Target, a helix-turn-helix transcriptional regulator from Synechococcales (possibly a single domain of it): MPSLLPSLVTSPTELVSTAERVSPAEQRVLEHLRQGLSNKAIAAVLVLSHRTVESHVSSLLAKTGCGNRSQLLLWALGER

Starting design, an 87-residue helical minibinder: SEEEEEALARRRIRAFLRFLDNEFENEDEEMSEEQEANLAREFAREFLAQGVSPPTRKRMIEWLREAIAARPKHAKILQRVIEALQQ

This is the structural model for those sequences.
């Protein structure tokens, strides 16, 4: 039940904190992204299309509040 | 332990270098100088926020200098990381 934390939408800043809502598929992409892999390499490792990986990266950017892939890398390197 | 701290720092530097290599596979993708400076500062800050000890920081600077020699194309951003670590 706690996977639904919409009750925490009391703060706009907290609303853009998406680490708690990263899906399992997105988490797998993020784990390889933090190793420095390209979208093409991630697609090969996870046996996904390039388009699917791009979609996951776009979702991660939105959920983390990162404006680009380099910021997402840094976010991933700092994530616990 | 200091050994674990050093291993993590080295792993993160390798990931950063791999990222730079991959993001610039297409020669027409370039960051502005502001974007490079910002990225370098933020990368260095991640290590400082992790409480990296002075000995590990010195080793990181040595590794980054070696990386500049191996990757001259990235010298500018890597030098900015070194400068941020030497504050």
């Amino acid at each position: 039940m706690p996977s639904l934390l919409p009750s925490l939408v009391t703060s706009p800043t907290e609303l853009v904190s998406t680490a708690e809502r990263v899906s399992p598929a997105e988490q797998r992409v993020l784990e390889h992204l933090r190793q420095g892999l390209s979208n093409k390499a991630i697609a090969a490792v996870l046996v996904l299309s390039h388009r699917t990986v791009e979609s996951h990266v776009s979702s991660l950017l939105a959920k983390t509040g990162c404006g680009n892939r380099s910021q997402l890398l840094l976010w991933a390197l700092g994530e616990r | 332990s200091e050994e674990e701290e050093e291993a993590l720092a080295r792993r993160r530097i390798r990931a950063f270098l791999r990222f730079l290599d991959n993001e610039f596979e297409n020669e027409d993708e370039e960051m502005s100088e502001e974007q490079e400076a910002n990225l370098a500062r933020e990368f260095a800050r991640e290590f400082l926020a992790q409480g990296v000890s002075p000995p590990t920081r010195k080793r990181m600077i040595e590794w980054l200098r070696e990386a500049i020699a191996a990757r001259p194309k990235h010298a500018k951003i890597l030098q900015r990381v070194i400068e941020a670590l030497q504050q």

The site had a polar side and a nonpolar side. On the polar side, the target's R34 and Q35 led into a loop, G36 to S38, followed by N39 and K40. On the other, a target helix presented R69 and S70 beside the leucines L73, L74 and L77, with G78 and R80 just beyond. The binder laid its first helix across both sides, while its second helix met the leucines.

All structures and outcomes here were computed, and no statement about binding has been checked by experiment. Each variant was built from, and compared with, the best design so far.

## Variant 1: E23Q

E23, on the binder's first helix, formed a salt bridge with the target's R69. The substitution was predicted to stabilize the complex, making this the best design so far.

Q23 made no lasting target contact. The binder shifted, and its E27 gained a hydrogen bond to the target's H50, although it also approached the like-charged E54. Giving up the salt bridge may have allowed a better overall placement.

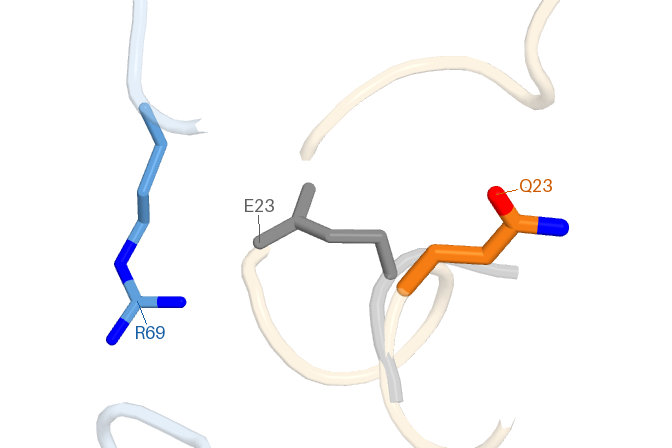
E23Q near the target's R69, with the old side chain gray, the new one orange and target residues blue. In every panel, a dashed line is a polar contact in that particular model; the description keeps to bonds found in a majority of the models.

## Variant 2: R18E/F19W

On the first helix, R18 hydrogen-bonded to the target's Q35 backbone and lay along G36 and L37, while F19 rested against S70 and L73. The predicted effect was strongly negative.

The binder could not be placed reliably. Glutamate cannot donate arginine's hydrogen bond, and tryptophan needs more room than phenylalanine, but this pair alone could not show which mattered.

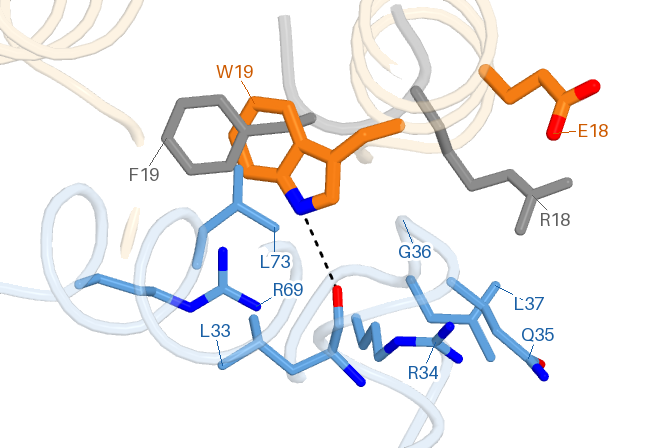
R18E/F19W with the target's Q35, G36, L37, R69 and L73.

## Variant 3: N26Q

The binder's N26 touched the target's S38 and R69, hydrogen-bonding to R69 and to the N39 backbone. Lengthening it was predicted to destabilize the complex.

Q26 only grazed S38 and N39, and the binder's E27 lost its bond to H50. Glutamine carries the same amide one carbon farther out, which probably put it out of register with its partners.

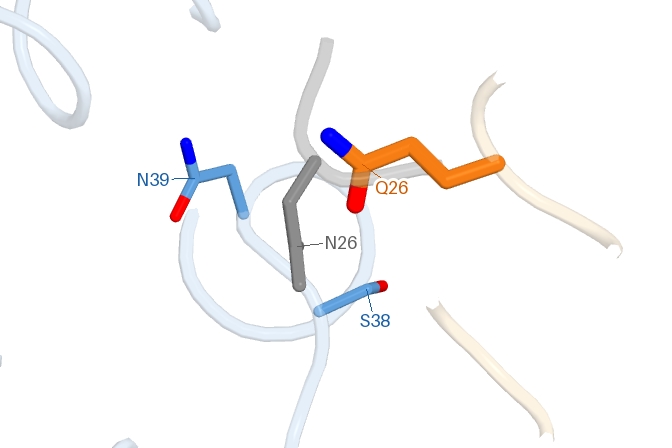
N26Q beside the target's S38 and N39, with the old binder laid onto the new pose.

## Variant 4: F19W

Here the binder's F19, which lay against the target's S70 and L73, was replaced alone. A large destabilization was predicted.

No dependable pose emerged. The larger indole ring probably did not fit the space, and this substitution was enough to account for the outcome of variant 2, leaving the effect of R18E unknown.

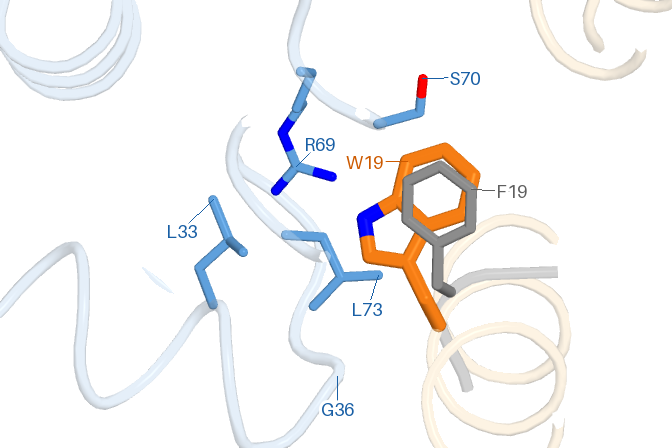
F19W among the target's L33, G36, R69, S70 and L73.

## Variant 5: F47W

F47, on the binder's second helix, covered the target's L74, L77 and G78. Tryptophan here had a strongly negative predicted effect.

The binding mode became uncertain. Glycine lets a neighbouring helix approach closely, so there may have been little room near G78 for a larger ring.

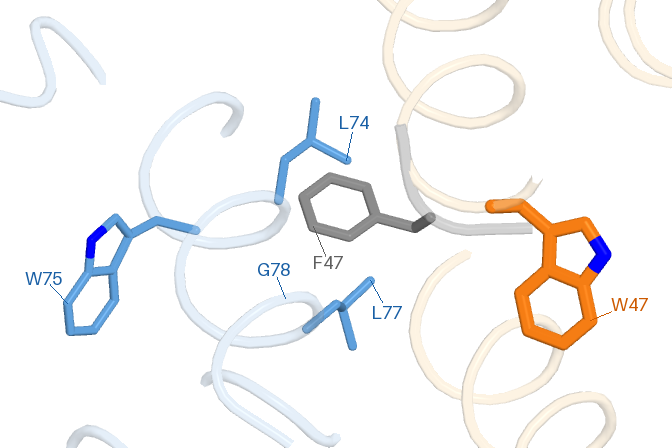
F47W near the target's L74, W75, L77 and G78, with the variant laid onto the earlier pose.

## Variant 6: F16W

F16, on the first helix, only brushed the target's L73. The substitution was predicted to destabilize the complex severely.

The model gave no trustworthy placement. So slight a contact does not explain the result; tryptophan may have disturbed the binder's own packing.

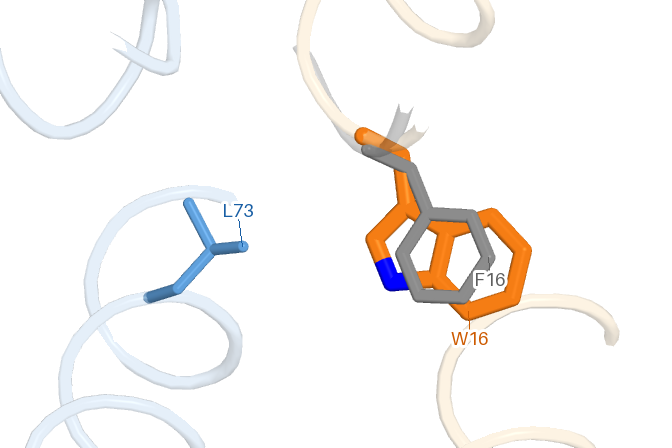
F16W beside the target's L73.

## Variant 7: F19R

This variant put a flexible, charged side chain where the binder's F19 met the target's S70 and L73. The predicted effect was large and negative.

The pose was unresolved. Arginine would bring positive charge against a leucine and close to the target's R69. Together with F19W, this suggested that the position needed both the size and the nonpolar character of phenylalanine.

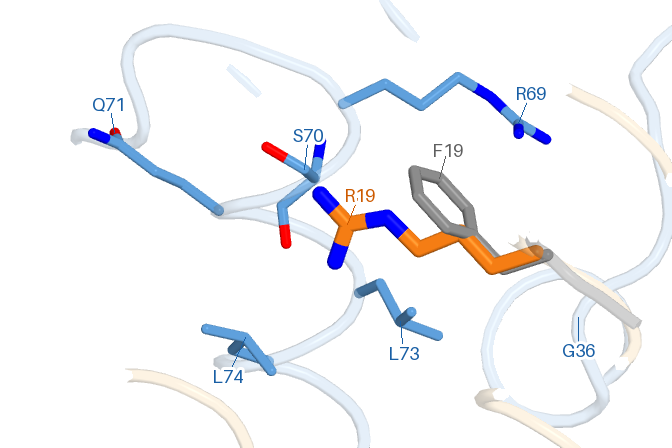
F19R near the target's R69, S70, L73 and L74, with the variant laid onto the earlier pose.

## Variant 8: N22S

The binder's N22 hydrogen-bonded to the backbone of the target's G36 and touched S38. Serine was predicted to destabilize the complex.

S22 still touched S38 but lost the backbone bond, and the binder's E27 lost its bond to H50. The position probably needed a donor long enough to reach the loop.

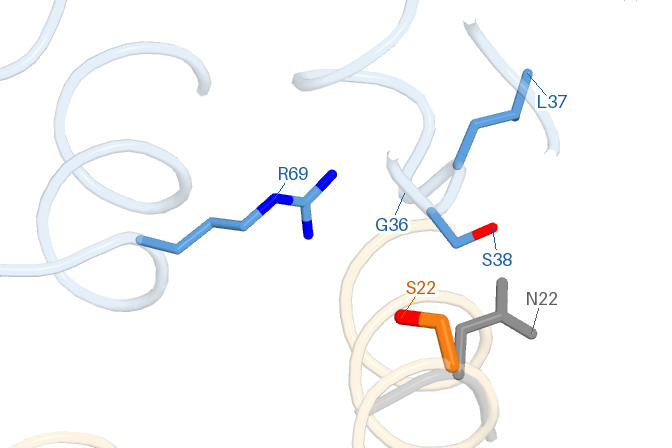
N22S beside the target's G36, L37, S38 and R69.

## Variant 9: R12E/F47M

The binder's R12 touched the target's L77 and hydrogen-bonded to its backbone, close to the like-charged R80. F47 covered L74, L77 and G78. Together, the substitutions left predicted stability about the same.

E12 kept the L77 contact without the hydrogen bond, and M47 had no persistent target contact. Relief of repulsion from R80 may have offset these losses, or the lost contacts may have mattered little. The E27 bond to H50 also vanished, so its loss did not always carry a predicted cost.

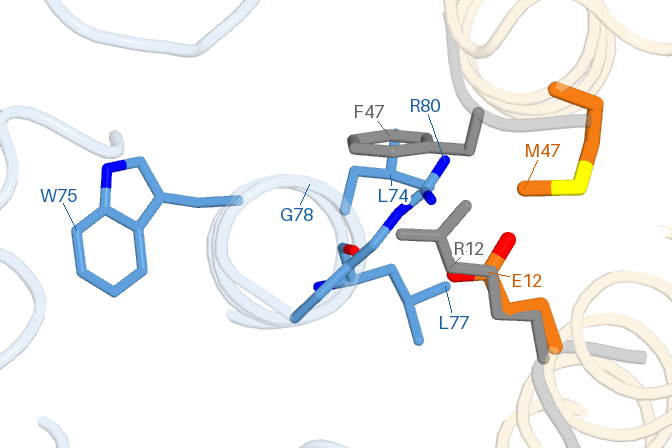
R12E/F47M with the target's L74, W75, L77, G78 and R80.

## Variant 10: N22D/W63Y

N22 bonded to the target's G36 backbone and touched S38, whereas W63, on the binder's third helix, had no regular target contact. The pair had a negative predicted effect.

No pose could be assigned with confidence. Aspartate has asparagine's shape but lacks its donor group, which fits the explanation offered for N22S. However, W63Y could also have contributed through the binder's fold.

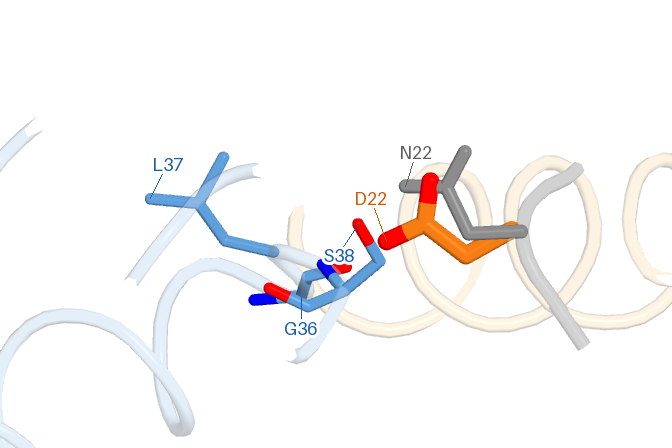
N22D near the target's G36, L37 and S38, with the variant laid onto the earlier pose.

## Variant 11: L8E/A15F

On the first helix, L8 skimmed the target's R80 and A15 sat against Q35. These substitutions were predicted to destabilize the complex greatly.

The binder's position was left in doubt. A ring in place of a methyl group could have held the helix away from the target, though the role of L8E was not separated.

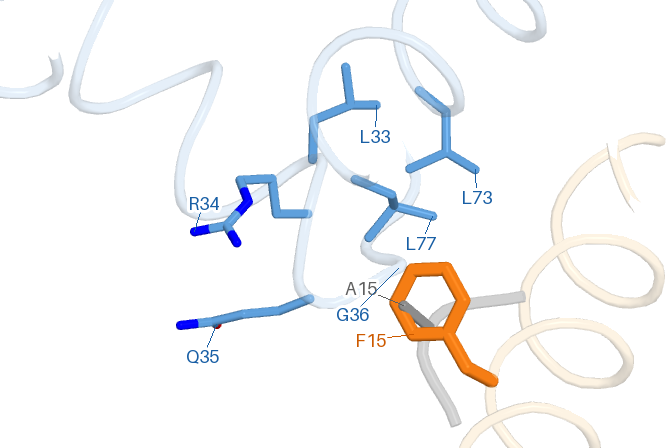
A15F among the target's R34, Q35, G36, L73 and L77.

## Variant 12: R18H

The binder's R18 bonded to the target's Q35 backbone and stretched over G36 and L37. With histidine, the predicted effect was negative.

H18 retained the hydrogen bond and the G36 contact but no longer reached L37, and the binder's E27 again parted from H50. Arginine's long chain apparently supplied useful packing as well as a donor.

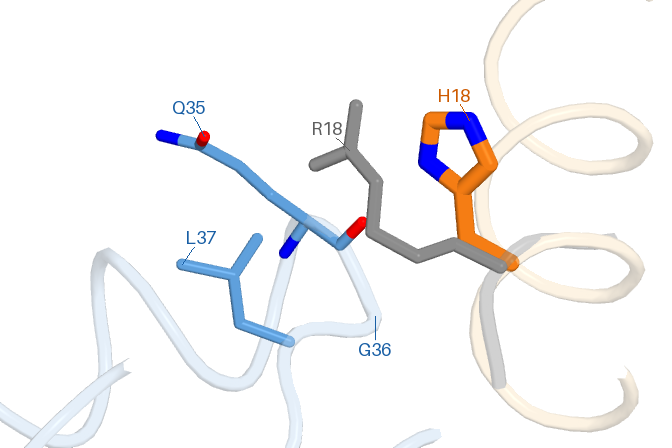
R18H beside the target's Q35, G36 and L37.

## Variant 13: F43I

F43, on the second helix, spanned the target's L74 and L77. Isoleucine made little difference to predicted stability, and the best design so far was kept.

I43 touched only L74. A smaller hydrophobic residue seemed adequate, perhaps because other binder residues still covered L77.

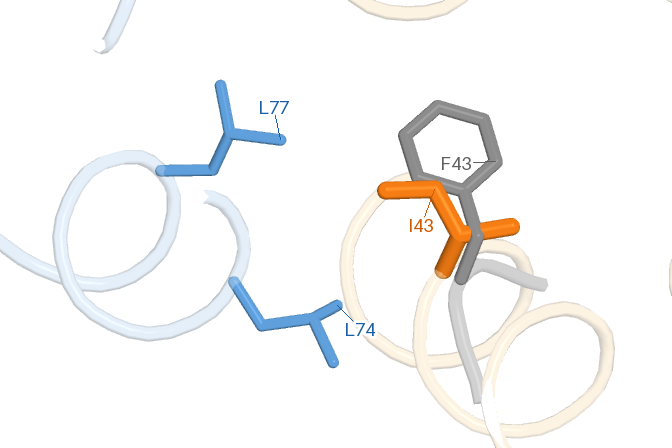
F43I with the target's L74 and L77.

## Variant 14: R12N/F19Y

The binder's R12 touched and hydrogen-bonded to the target's L77 near R80, while F19 lay against S70 and L73. The predicted effect of replacing both was strongly negative.

There was no reliable pose. Tyrosine adds both length and polarity, so trouble at position 19 would agree with F19W and F19R. A contribution from R12N could not be excluded.

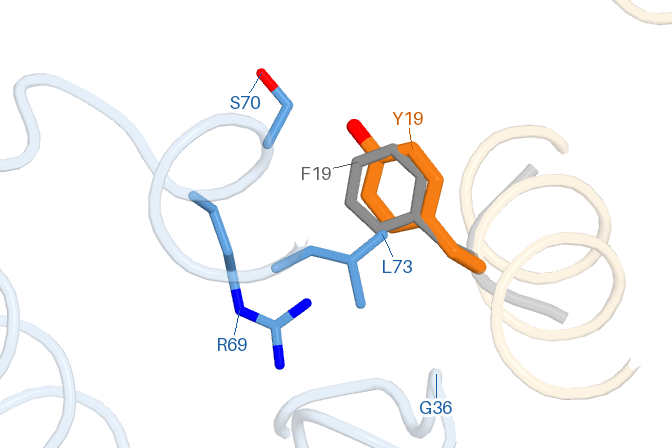
F19Y near the target's G36, R69, S70 and L73, with the variant laid onto the earlier pose.

## Variant 15: L39T/F47V

On the second helix, L39 met the target's S70 and L74, and F47 met L74, L77 and G78. The complex was predicted to be much less stable with this pair.

Its arrangement was uncertain. Both new residues are smaller and branched at the beta carbon, which tends to disfavor a helix. They may have uncovered the target's leucines and loosened the binder helix, but neither was tested alone.

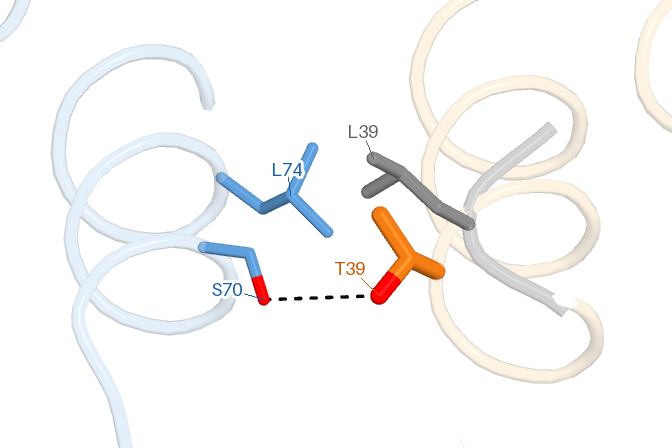
L39T beside the target's S70 and L74.

## Variant 16: E46L/A49R

Neither E46 nor A49, both on the second helix, made a sustained target contact. Their replacement was predicted to stabilize the complex greatly, and this became the best design so far, with E23Q retained.

L46 now rested against the target's L77, while R49 made no lasting contact. The binder's E25 also gained a contact with S38. Replacing a carboxylate with leucine probably extended the hydrophobic interface, although an indirect benefit from A49R remained possible.

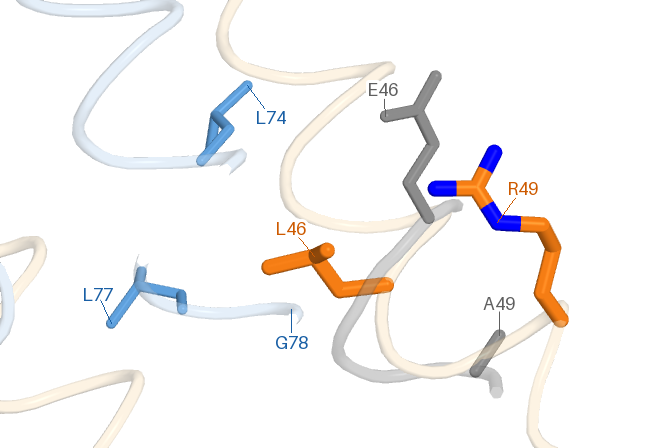
E46L/A49R with the target's L74, L77 and G78.

## Variant 17: Q23L/W63A

The binder's Q23 and W63 both lacked stable target contacts. Changing them had a negative predicted effect.

L23 and A63 lacked them too, but the binder's N26 lost its S38 contact and its bond to the N39 backbone. The effect was presumably indirect, perhaps from altered packing within the binder, and could not be assigned to either substitution.

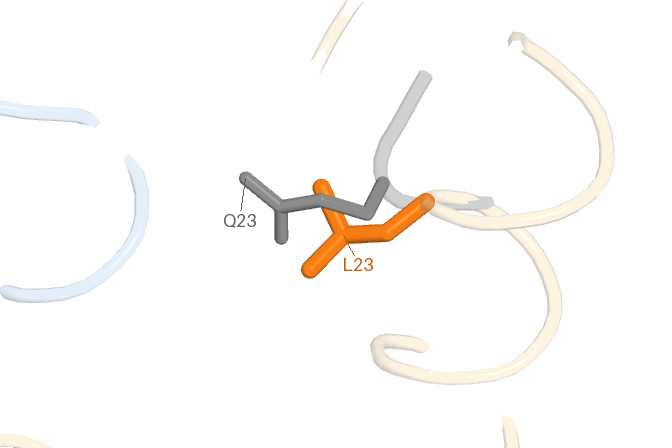
Q23L, with no target residue close enough to be drawn.

## Variant 18: E33P/K76G

E33, on the binder's second helix, and K76, on its fourth, had no regular contact with the target. The predicted effect was essentially neutral, and neither substitution was carried forward.

The new residues also stayed off the interface. The binder's E25 lost its interactions with the target's S38, and N26 its packing against R69, suggesting that these particular contacts were dispensable.

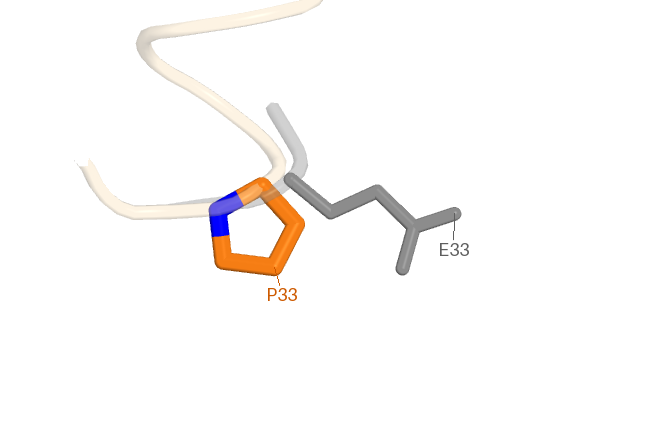
E33P, with no target residue near enough to be drawn.

## Variant 19: A15I

The binder's A15 sat against the target's Q35. Isoleucine in its place was predicted to destabilize the complex.

I15 reached R34, Q35 and L77, but the binder's F19 lost contact with R69, and F43 with L77. The added bulk probably displaced neighbouring contacts, consistent with the crowding proposed for A15F.

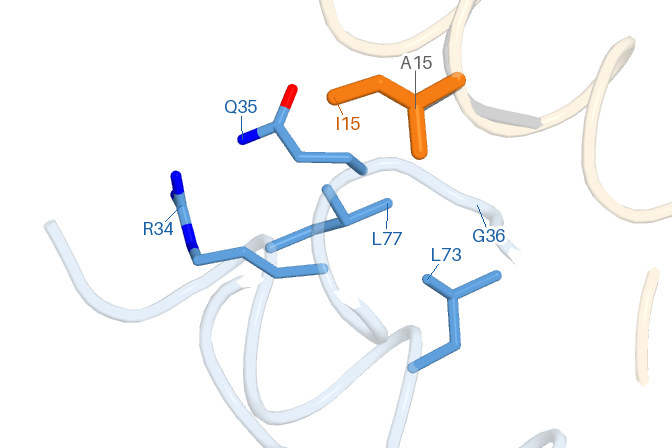
A15I among the target's R34, Q35, G36, L73 and L77, with the old binder laid onto the new pose.

## The resulting design

The best design overall was variant 16, carrying E23Q/E46L/A49R. Its interface was modelled with confidence, and its predicted complex was far more stable than that of the starting design.

Final sequence: SEEEEEALARRRIRAFLRFLDNQFENEDEEMSEEQEANLAREFARLFLRQGVSPPTRKRMIEWLREAIAARPKHAKILQRVIEALQQ

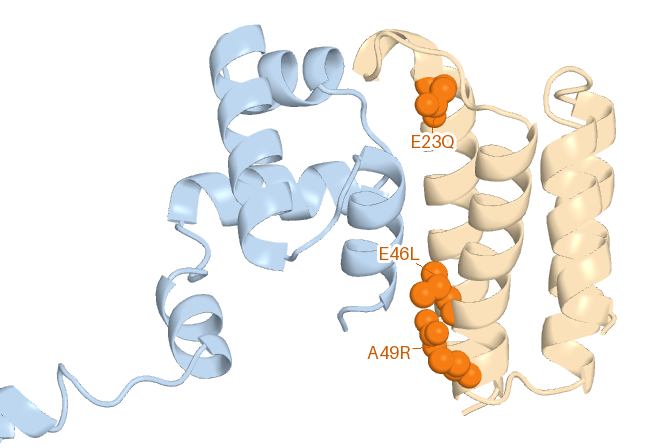
The final complex, with the target pale blue, the binder pale orange and side chains that differ from the start as orange spheres.

## What the target wants from a binder

Along the target's polar loop, the predictions favored hydrogen-bond donors of the right reach: the binder's R18 for the Q35 backbone, N22 for the G36 backbone, and N26 for the N39 backbone and R69. At the centre they favored a small A15 and phenylalanine at 19, against R69, S70 and L73. Glutamine was preferred at 23, even at the cost of a salt bridge.

Over the target's L74 and L77, they favored a hydrophobic face built from the binder's L39, F43 and L46, the last introduced together with R49. Position 43 tolerated isoleucine, and R12E/F47M was accepted as a pair. The substitutions to avoid, by these predictions, were tryptophan at 16, 19 or 47, charge at 19, bulk at 15, and changes of length at 18, 22 or 26.